User: How does an antibody grip a helical surface where greasy side chains lie among carboxylates, which are costly to pull out of water? The target is a Sulfitobacter histidine kinase, possibly just one domain of it.

Target sequence: MIDWLKINSLRDEIGKDDFPEVVEIFIEEVAEMISGLPPKGSRDTLGADLHALKGSALNLGFADFANLCQIGETRAANGDAAGIELEPILKCYEESKNAFLSGLENGKLT

Starting Fv: VH: QVKLVESGGGVVQPGRSLRLSCEASGFDISFFYIHWVRQAPGKGLEWVAVIDGIMNRKYYADSVKGRFTISRDNSKNTVFMQMDSLRAEDTAVYYCHRKNNTRGSGTSYWGQGTLVTVSS VL: DIQMTQSPSTLSASVGDRVTITCRASQFIDDNLAWYQQKPGKAPKLLIYKASNLQSGVPSRFSGSGSETHFTLTISSLQPDDVATYYCQESGSKSLTFGQGTKVEIK

The predicted pose of the binder on its target:
Amino acid sequence: MIDWLKINSLRDEIGKDDFPEVVEIFIEEVAEMISGLPPKGSRDTLGADLHALKGSALNLGFADFANLCQIGETRAANGDAAGIELEPILKCYEESKNAFLSGLENGKLT
Amino acid sequence: QVKLVESGGGVVQPGRSLRLSCEASGFDISFFYIHWVRQAPGKGLEWVAVIDGIMNRKYYADSVKGRFTISRDNSKNTVFMQMDSLRAEDTAVYYCHRKNNTRGSGTSYWGQGTLVTVSS
Amino acid sequence: DIQMTQSPSTLSASVGDRVTITCRASQFIDDNLAWYQQKPGKAPKLLIYKASNLQSGVPSRFSGSGSETHFTLTISSLQPDDVATYYCQESGSKSLTFGQGTKVEIK
């Protein structure tokens, strides 16, 4: 679900004082991208959208969410953007976000 | 310690180009919103452009769209602004500014500014 | 696009006076407003963020209030060190929008 070793490394790179700000930026940017997905957005660009979401997910260690984005990206590359099921992808994001925010509160960072 | 240093200002004729640089130290620019804000002599502050955090998205004021291009090189920890087709009204001190777009931040960092003068 | 309108453009007051500067947004911005102080030849300095939160190191005579579209910066007792130009800034979008500024002078 969440790669906490990746997140600890990222926090050390950014610095403890700045890390909460970076978390807020990440959550806001991902939420904006998600709001632009179908049905509001087009399935014609869905492969590229999932590629960008995958990159963001990998940066913060959302491993399961990144994997589902990759699977969807691969389906789009094979000409099956219409068949991509977004509900499981979005559910995985919400679960990952909640686990991440809960883990920050419960001292998973050291 | 967070530090922003602008460079690349100068005197140019209308229609010419300049490239501004903002070199950052004390933080990694690839995680933050970096803005350009300008101030014409004796005038107020005017937002010009932003390159956003992780997504590398770019937004511009209407007054500069199509003429200015913001970019960054993460390996140099530097943000650039390419200013093409310069006009007299672009004459200003240009500040590099770290301000994230999330609404809870109490941090705001500014460089010293670099002067651009566009005159014949 | 959001427009930020400050008033007055220039304000002259005596040391010890209560000074009020207003800022209006053309659209709902909740409480996503910052106030800056700028002295000649210097970069702006953040005073207030999120409409009413005092930045660390800023004197307690400064305060901010308001929400939605109408905001105020108050200096409860004007001091000589407060001579400056003050800007409001909308801070909840990708862009930043500044008010046109209010120059505060001692009379």

Expert: It has to cover the nonpolar atoms while leaving the acids water or polar partners. All structures and outcomes here are computed predictions, untested at the bench. HC and LC mark the antibody's heavy and light chains, each numbered sequentially; residues without either label belong to the target.

User: What does HC Arg98Glu do?

Expert: Computed binding goes down sharply. HC Arg98, in CDR-H3, forms salt bridges with Asp18 and Glu21, whereas the mutant has no reliable placement. A glutamate probably repels both acids.

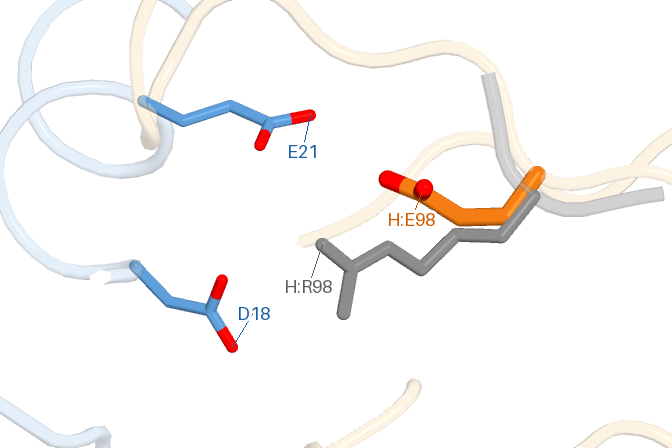
HC Arg98Glu on the earlier pose, with the old side chain gray, the new one orange, and target Asp18 and Glu21 blue. Each close-up shows one of several predicted models, with close polar atoms joined by dashes; some don't hold up in repeat predictions, and the text doesn't count them.

User: And HC Phe31Tyr + HC Asn100Tyr?

Expert: Computed binding holds about level, so the starting design stays. In CDR-H1, either ring at HC 31 covers Leu10, Ile14 and Val22. HC 100 loses its contact with Glu21, while HC Asn101 picks up that residue, HC Arg103 meets Pro20 and LC Lys94 pairs with Glu29.

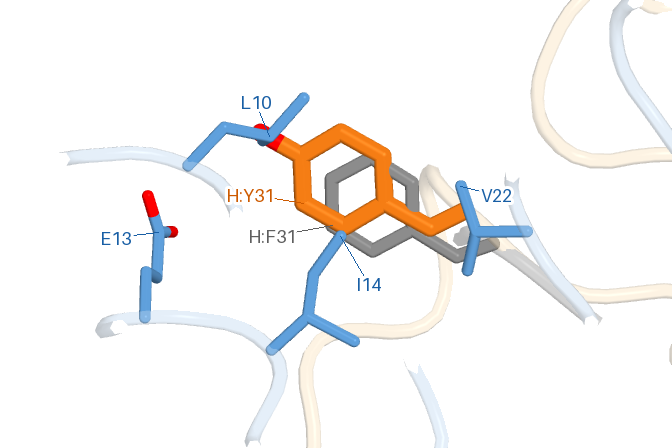
HC Phe31Tyr beside target Leu10, Glu13, Ile14 and Val22.

User: HC Phe31Leu + HC Arg98Asp?

Expert: Computed binding falls a long way, and no dependable pose emerges. Leucine offers the hydrophobic patch less surface, and aspartate puts an acid where arginine paired with two. The earlier glutamate mutant suggests that the charge reversal could be enough.

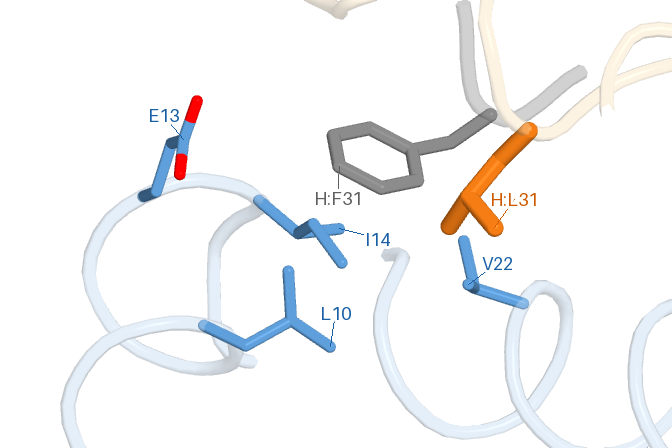
HC Phe31Leu on the earlier pose, near target Leu10, Ile14 and Val22.

User: What about HC Phe32Arg + HC Thr107Pro?

Expert: This pair sends computed binding far down, leaving the pose uncertain. HC Phe32 normally rests against Asp18, Glu21 and Val22, and HC Thr107 hydrogen-bonds to Glu21. Losing either the ring or the hydroxyl could be responsible.

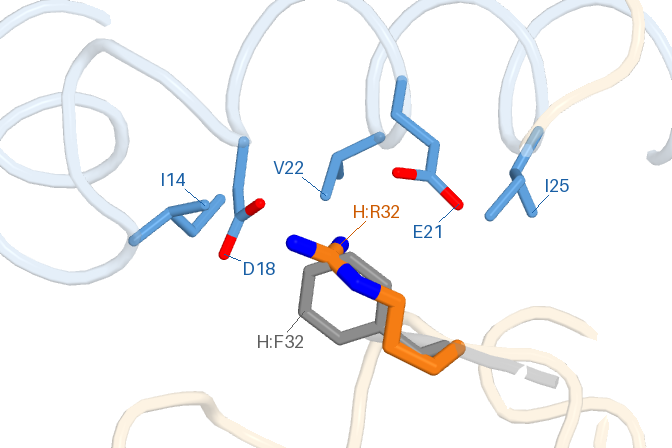
HC Phe32Arg on the earlier pose, near target Asp18, Glu21 and Val22.

User: How does HC Met55Phe fare?

Expert: Computed binding goes up, making this the best design so far. In CDR-H2, methionine touches Glu29, Val30, Met33 and Ser56; phenylalanine keeps these and reaches Ala52 and Leu53. The broad, rigid ring probably fills this largely nonpolar patch better. LC Lys94 also gains a salt bridge to Glu29, although the backbone hydrogen bond from HC 55 to Glu29 and the contact of HC Asn100 with Glu21 disappear.

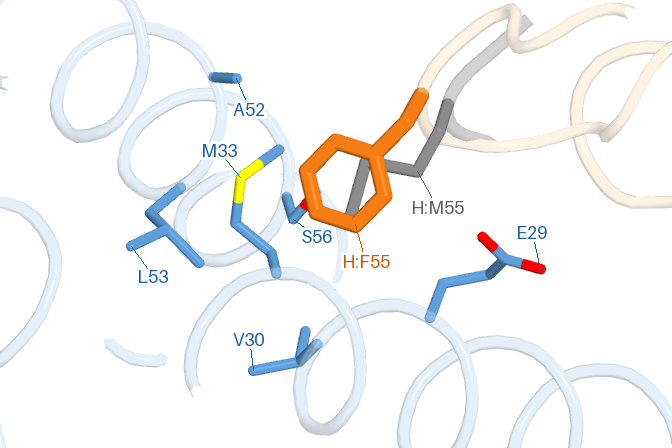
HC Met55Phe among target Val30, Met33, Ala52 and Leu53.

User: On that background, what does HC Lys99Arg do?

Expert: Computed binding is essentially unchanged, and lysine stays. It only grazes Glu21, whereas arginine forms a salt bridge with Glu28, and HC Tyr59 gains a hydrogen bond to Glu32. The new pairing may merely repay the cost of shedding water.

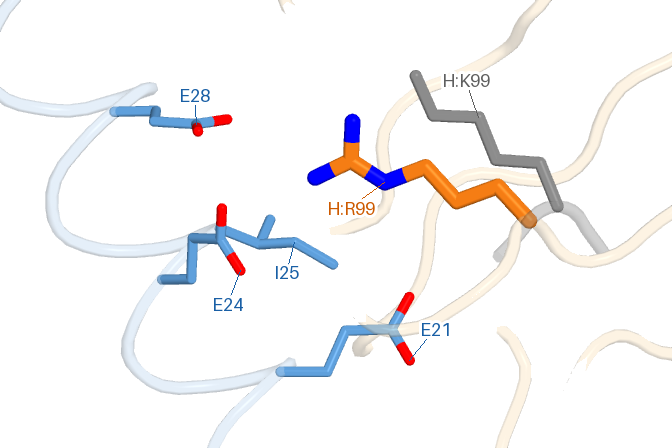
HC Lys99Arg near target Glu21 and Glu28.

User: HC Phe31Leu + HC Phe55Thr?

Expert: There is a large drop in computed binding, with no trustworthy pose. One ring covered Leu10, Ile14 and Val22, the other the patch around Met33. Shrinking both probably removes too much hydrophobic contact, though their shares cannot be separated.

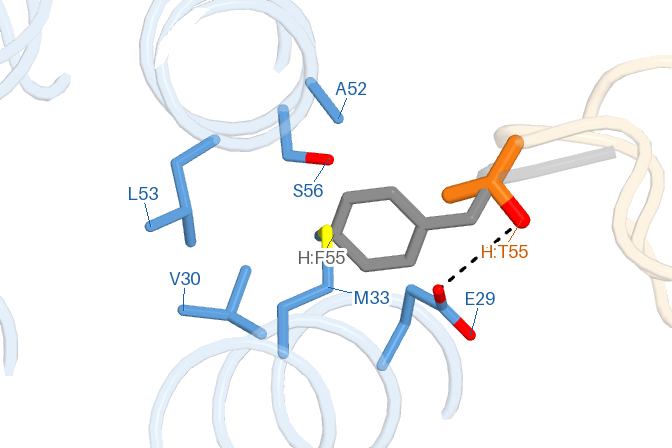
HC Phe55Thr near target Val30, Met33, Ala52 and Leu53.

User: And HC Phe55Met + HC Asn100Tyr?

Expert: Computed binding goes down. Methionine gives up Ala52, Leu53 and Ser56, and neither residue at HC 100 holds a lasting contact. HC Tyr33 stops packing against Glu29, while HC Arg57 gains a salt bridge there. Given the earlier single mutation at HC 55, the missing ring is the likelier cause.

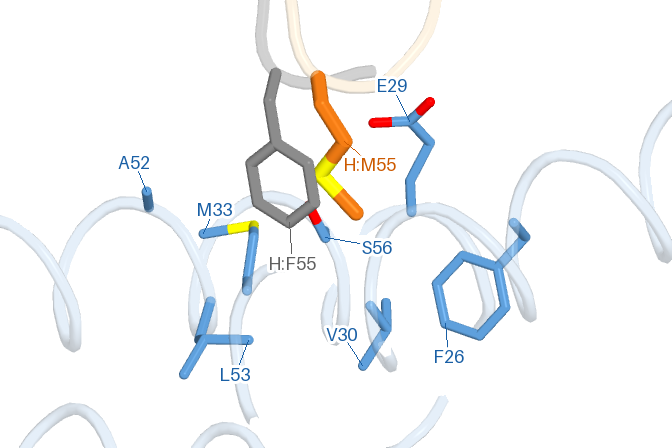
HC Phe55Met near target Met33, Ala52, Leu53 and Ser56.

User: What happens with HC Phe32Lys + HC Gly104Ser?

Expert: Computed binding drops steeply, and the antibody cannot be placed with confidence. Lysine lacks the flat face that lay against Asp18, Glu21 and Val22. HC Gly104 only brushes Glu24, but serine could restrict the loop's shape, so either mutation may contribute.

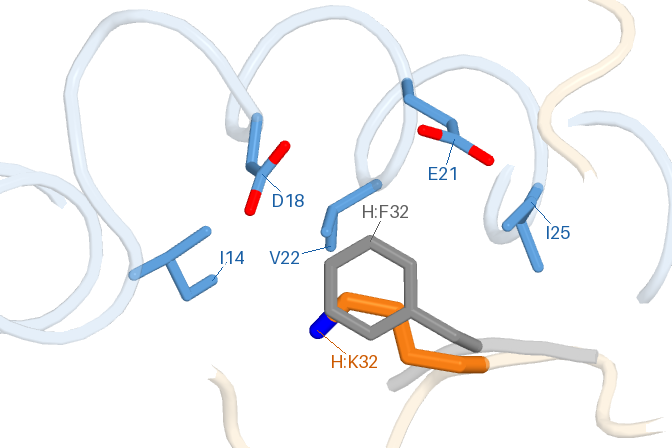
HC Phe32Lys on the earlier pose, near target Asp18, Glu21 and Val22.

User: In the light chain, LC Lys94Pro?

Expert: Computed binding goes far down. This CDR-L3 lysine pairs with Glu29 and Glu32, and the mutant has no settled pose. Proline removes the charge and constrains the backbone; either could matter.

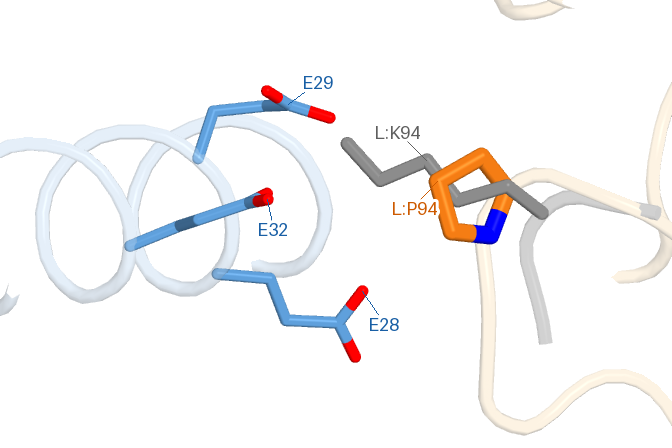
LC Lys94Pro near target Glu28, Glu29 and Glu32.

User: HC Phe55Leu?

Expert: It lowers computed binding. Leucine touches Glu29 and Met33 and makes a backbone hydrogen bond to Glu29, but misses Val30, Ala52, Leu53 and Ser56. The bridge from LC Lys94 to Glu29 also goes. The patch appears to need reach as well as greasiness.

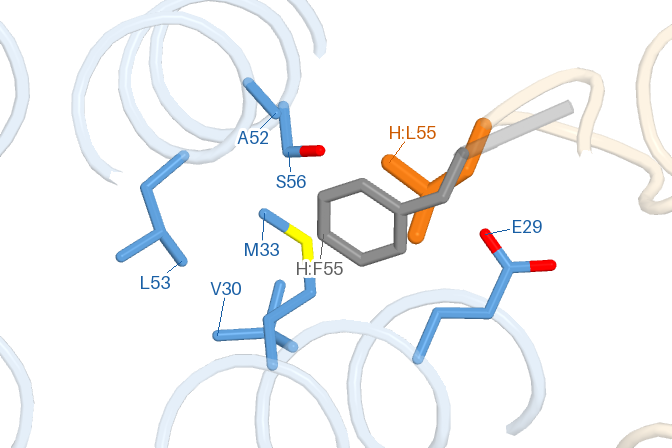
HC Phe55Leu near target Glu29, Met33, Ala52 and Leu53.

User: What about HC Phe32Tyr?

Expert: Computed binding plunges, with no reliable pose to show why. The only addition is a hydroxyl, which may be crowded or poorly solvated where the ring meets Asp18, Glu21 and Val22.

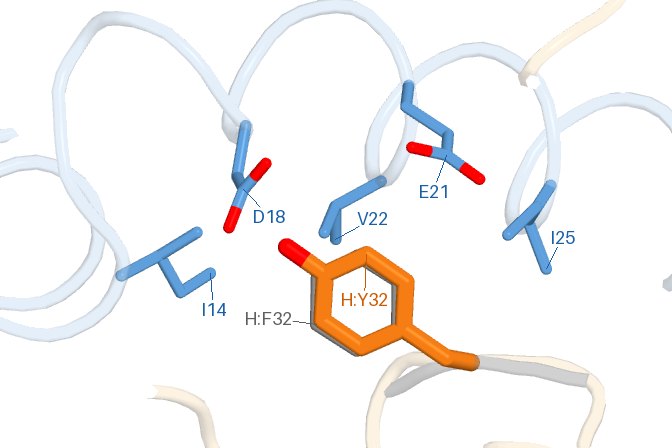
HC Phe32Tyr on the earlier pose, near target Asp18, Glu21 and Val22.

User: And HC Asn100His + HC Ser105Thr?

Expert: Computed binding rises, and both join the best design so far. Neither original CDR-H3 residue has a steady contact; histidine just grazes Glu21, and threonine Asp17, which explains little. The gain may be indirect: HC Asn101 now hydrogen-bonds to the Asp17 backbone and HC Tyr59 to Glu32, while HC Arg57 pairs with Glu29.

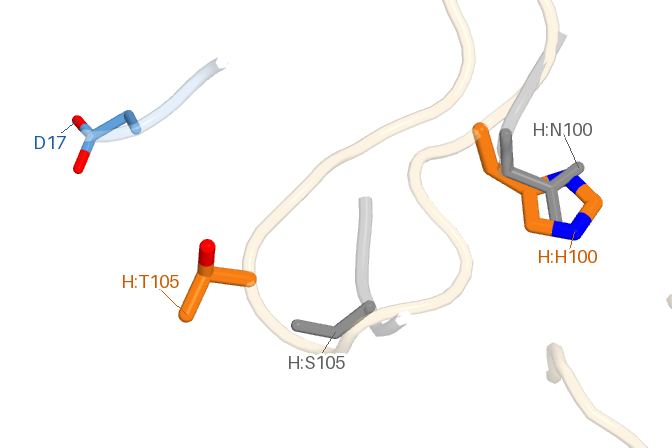
HC Asn100His + HC Ser105Thr with target Asp17, the old binder laid onto the new pose.

User: From there, HC Tyr33Asn + HC Asn101Lys?

Expert: Computed binding goes down heavily, and the pose becomes uncertain. HC Tyr33 lies against Ile25 and Glu29 and hydrogen-bonds to Glu28 and Glu29, a double role for which asparagine is probably too short. Replacing HC Asn101 may also disturb its contacts with Asp17 and Glu21.

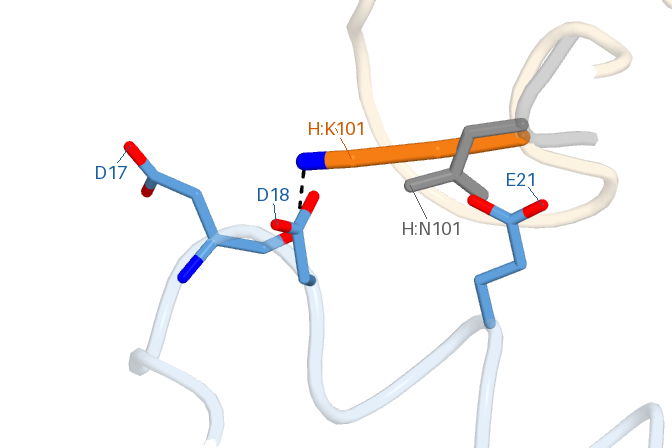
HC Asn101Lys near target Asp17, Asp18 and Glu21.

User: HC Arg57Lys + HC Tyr59Asn?

Expert: Together they bring computed binding down. Lysine keeps the salt bridge to Glu32 but loses arginine's hold on the Glu29 side chain and backbone, and asparagine drops tyrosine's hydrogen bond to Glu32. HC Phe55 also slips off Val30, Ala52 and Leu53, suggesting that these neighbours help seat it.

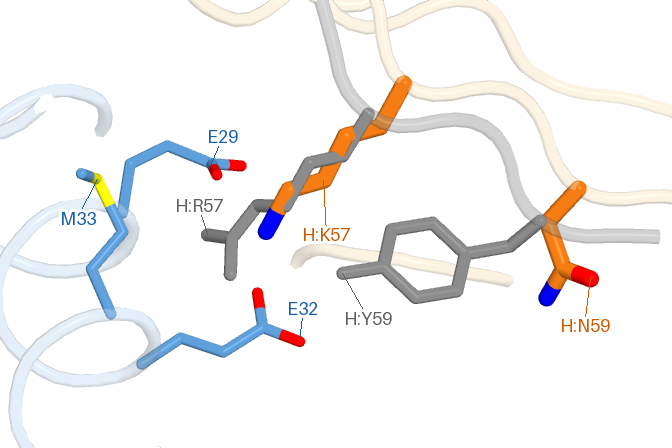
HC Arg57Lys + HC Tyr59Asn near target Glu29, Glu32 and Met33.

User: How does HC Asp52Tyr + HC Gly53Ala fare?

Expert: Computed binding goes up, and both are kept. Aspartate held a negative charge beside Glu29; tyrosine contacts it without that repulsion. The backbones of HC Ala53, HC Ile54 and HC Phe55 now hydrogen-bond to Glu29, and HC His100 settles against Glu21. This apparently outweighs losing the bonds from HC Tyr33 and HC Arg57 to Glu29 and the contact of HC Ile54 with Ile25. Neither mutation can be credited alone.

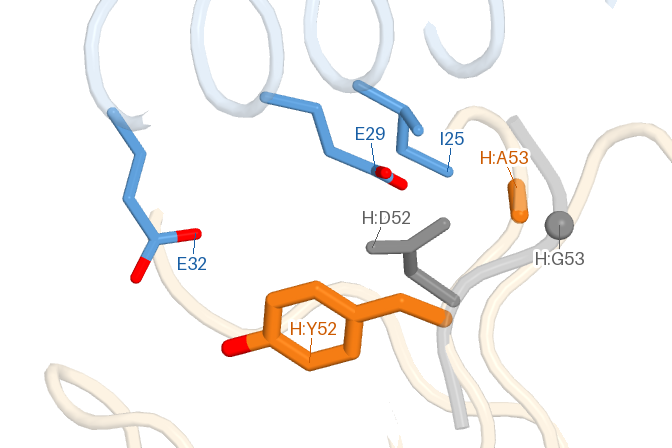
HC Asp52Tyr + HC Gly53Ala near target Ile25, Glu29 and Glu32.

User: Which design is best overall?

Expert: The one carrying HC Asp52Tyr + HC Gly53Ala + HC Met55Phe + HC Asn100His + HC Ser105Thr. Its computed binding is far above the start, and its interface is confidently predicted.

Final Fv: VH: QVKLVESGGGVVQPGRSLRLSCEASGFDISFFYIHWVRQAPGKGLEWVAVIYAIFNRKYYADSVKGRFTISRDNSKNTVFMQMDSLRAEDTAVYYCHRKHNTRGTGTSYWGQGTLVTVSS VL: DIQMTQSPSTLSASVGDRVTITCRASQFIDDNLAWYQQKPGKAPKLLIYKASNLQSGVPSRFSGSGSETHFTLTISSLQPDDVATYYCQESGSKSLTFGQGTKVEIK

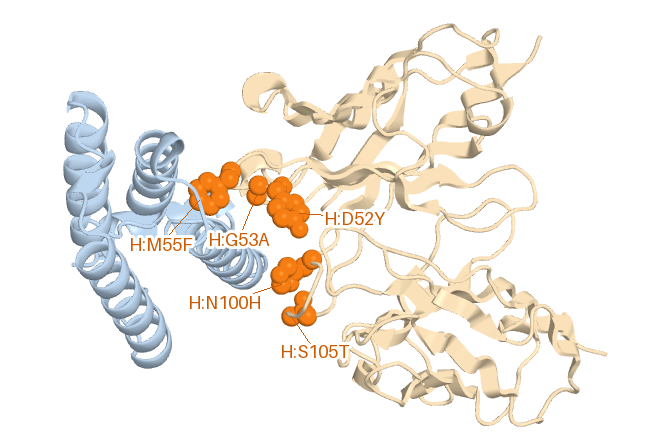
The final complex, with the target pale blue, the binder pale orange and side chains that differ from the start as orange spheres.

User: So what does this target want from a binder?

Expert: The predictions favor aromatic rings on the nonpolar patches: phenylalanine at HC 55 and HC 32, tyrosine at HC 33, and phenylalanine or perhaps tyrosine at HC 31.

Around them, they favor positive charges and hydrogen-bond donors facing the acids. HC Arg98 pairs with Asp18 and Glu21, HC Arg57 and HC Tyr59 hold Glu32, and the CDR-H2 backbone meets Glu29 beside an uncharged HC 52. In the final model, HC His100 hydrogen-bonds to Glu24 and Glu28.

They disfavor acids at HC 98, smaller side chains at HC 55, proline at LC 94 and even an added hydroxyl at HC 32. An extra salt bridge, as at HC 99, need not raise computed binding.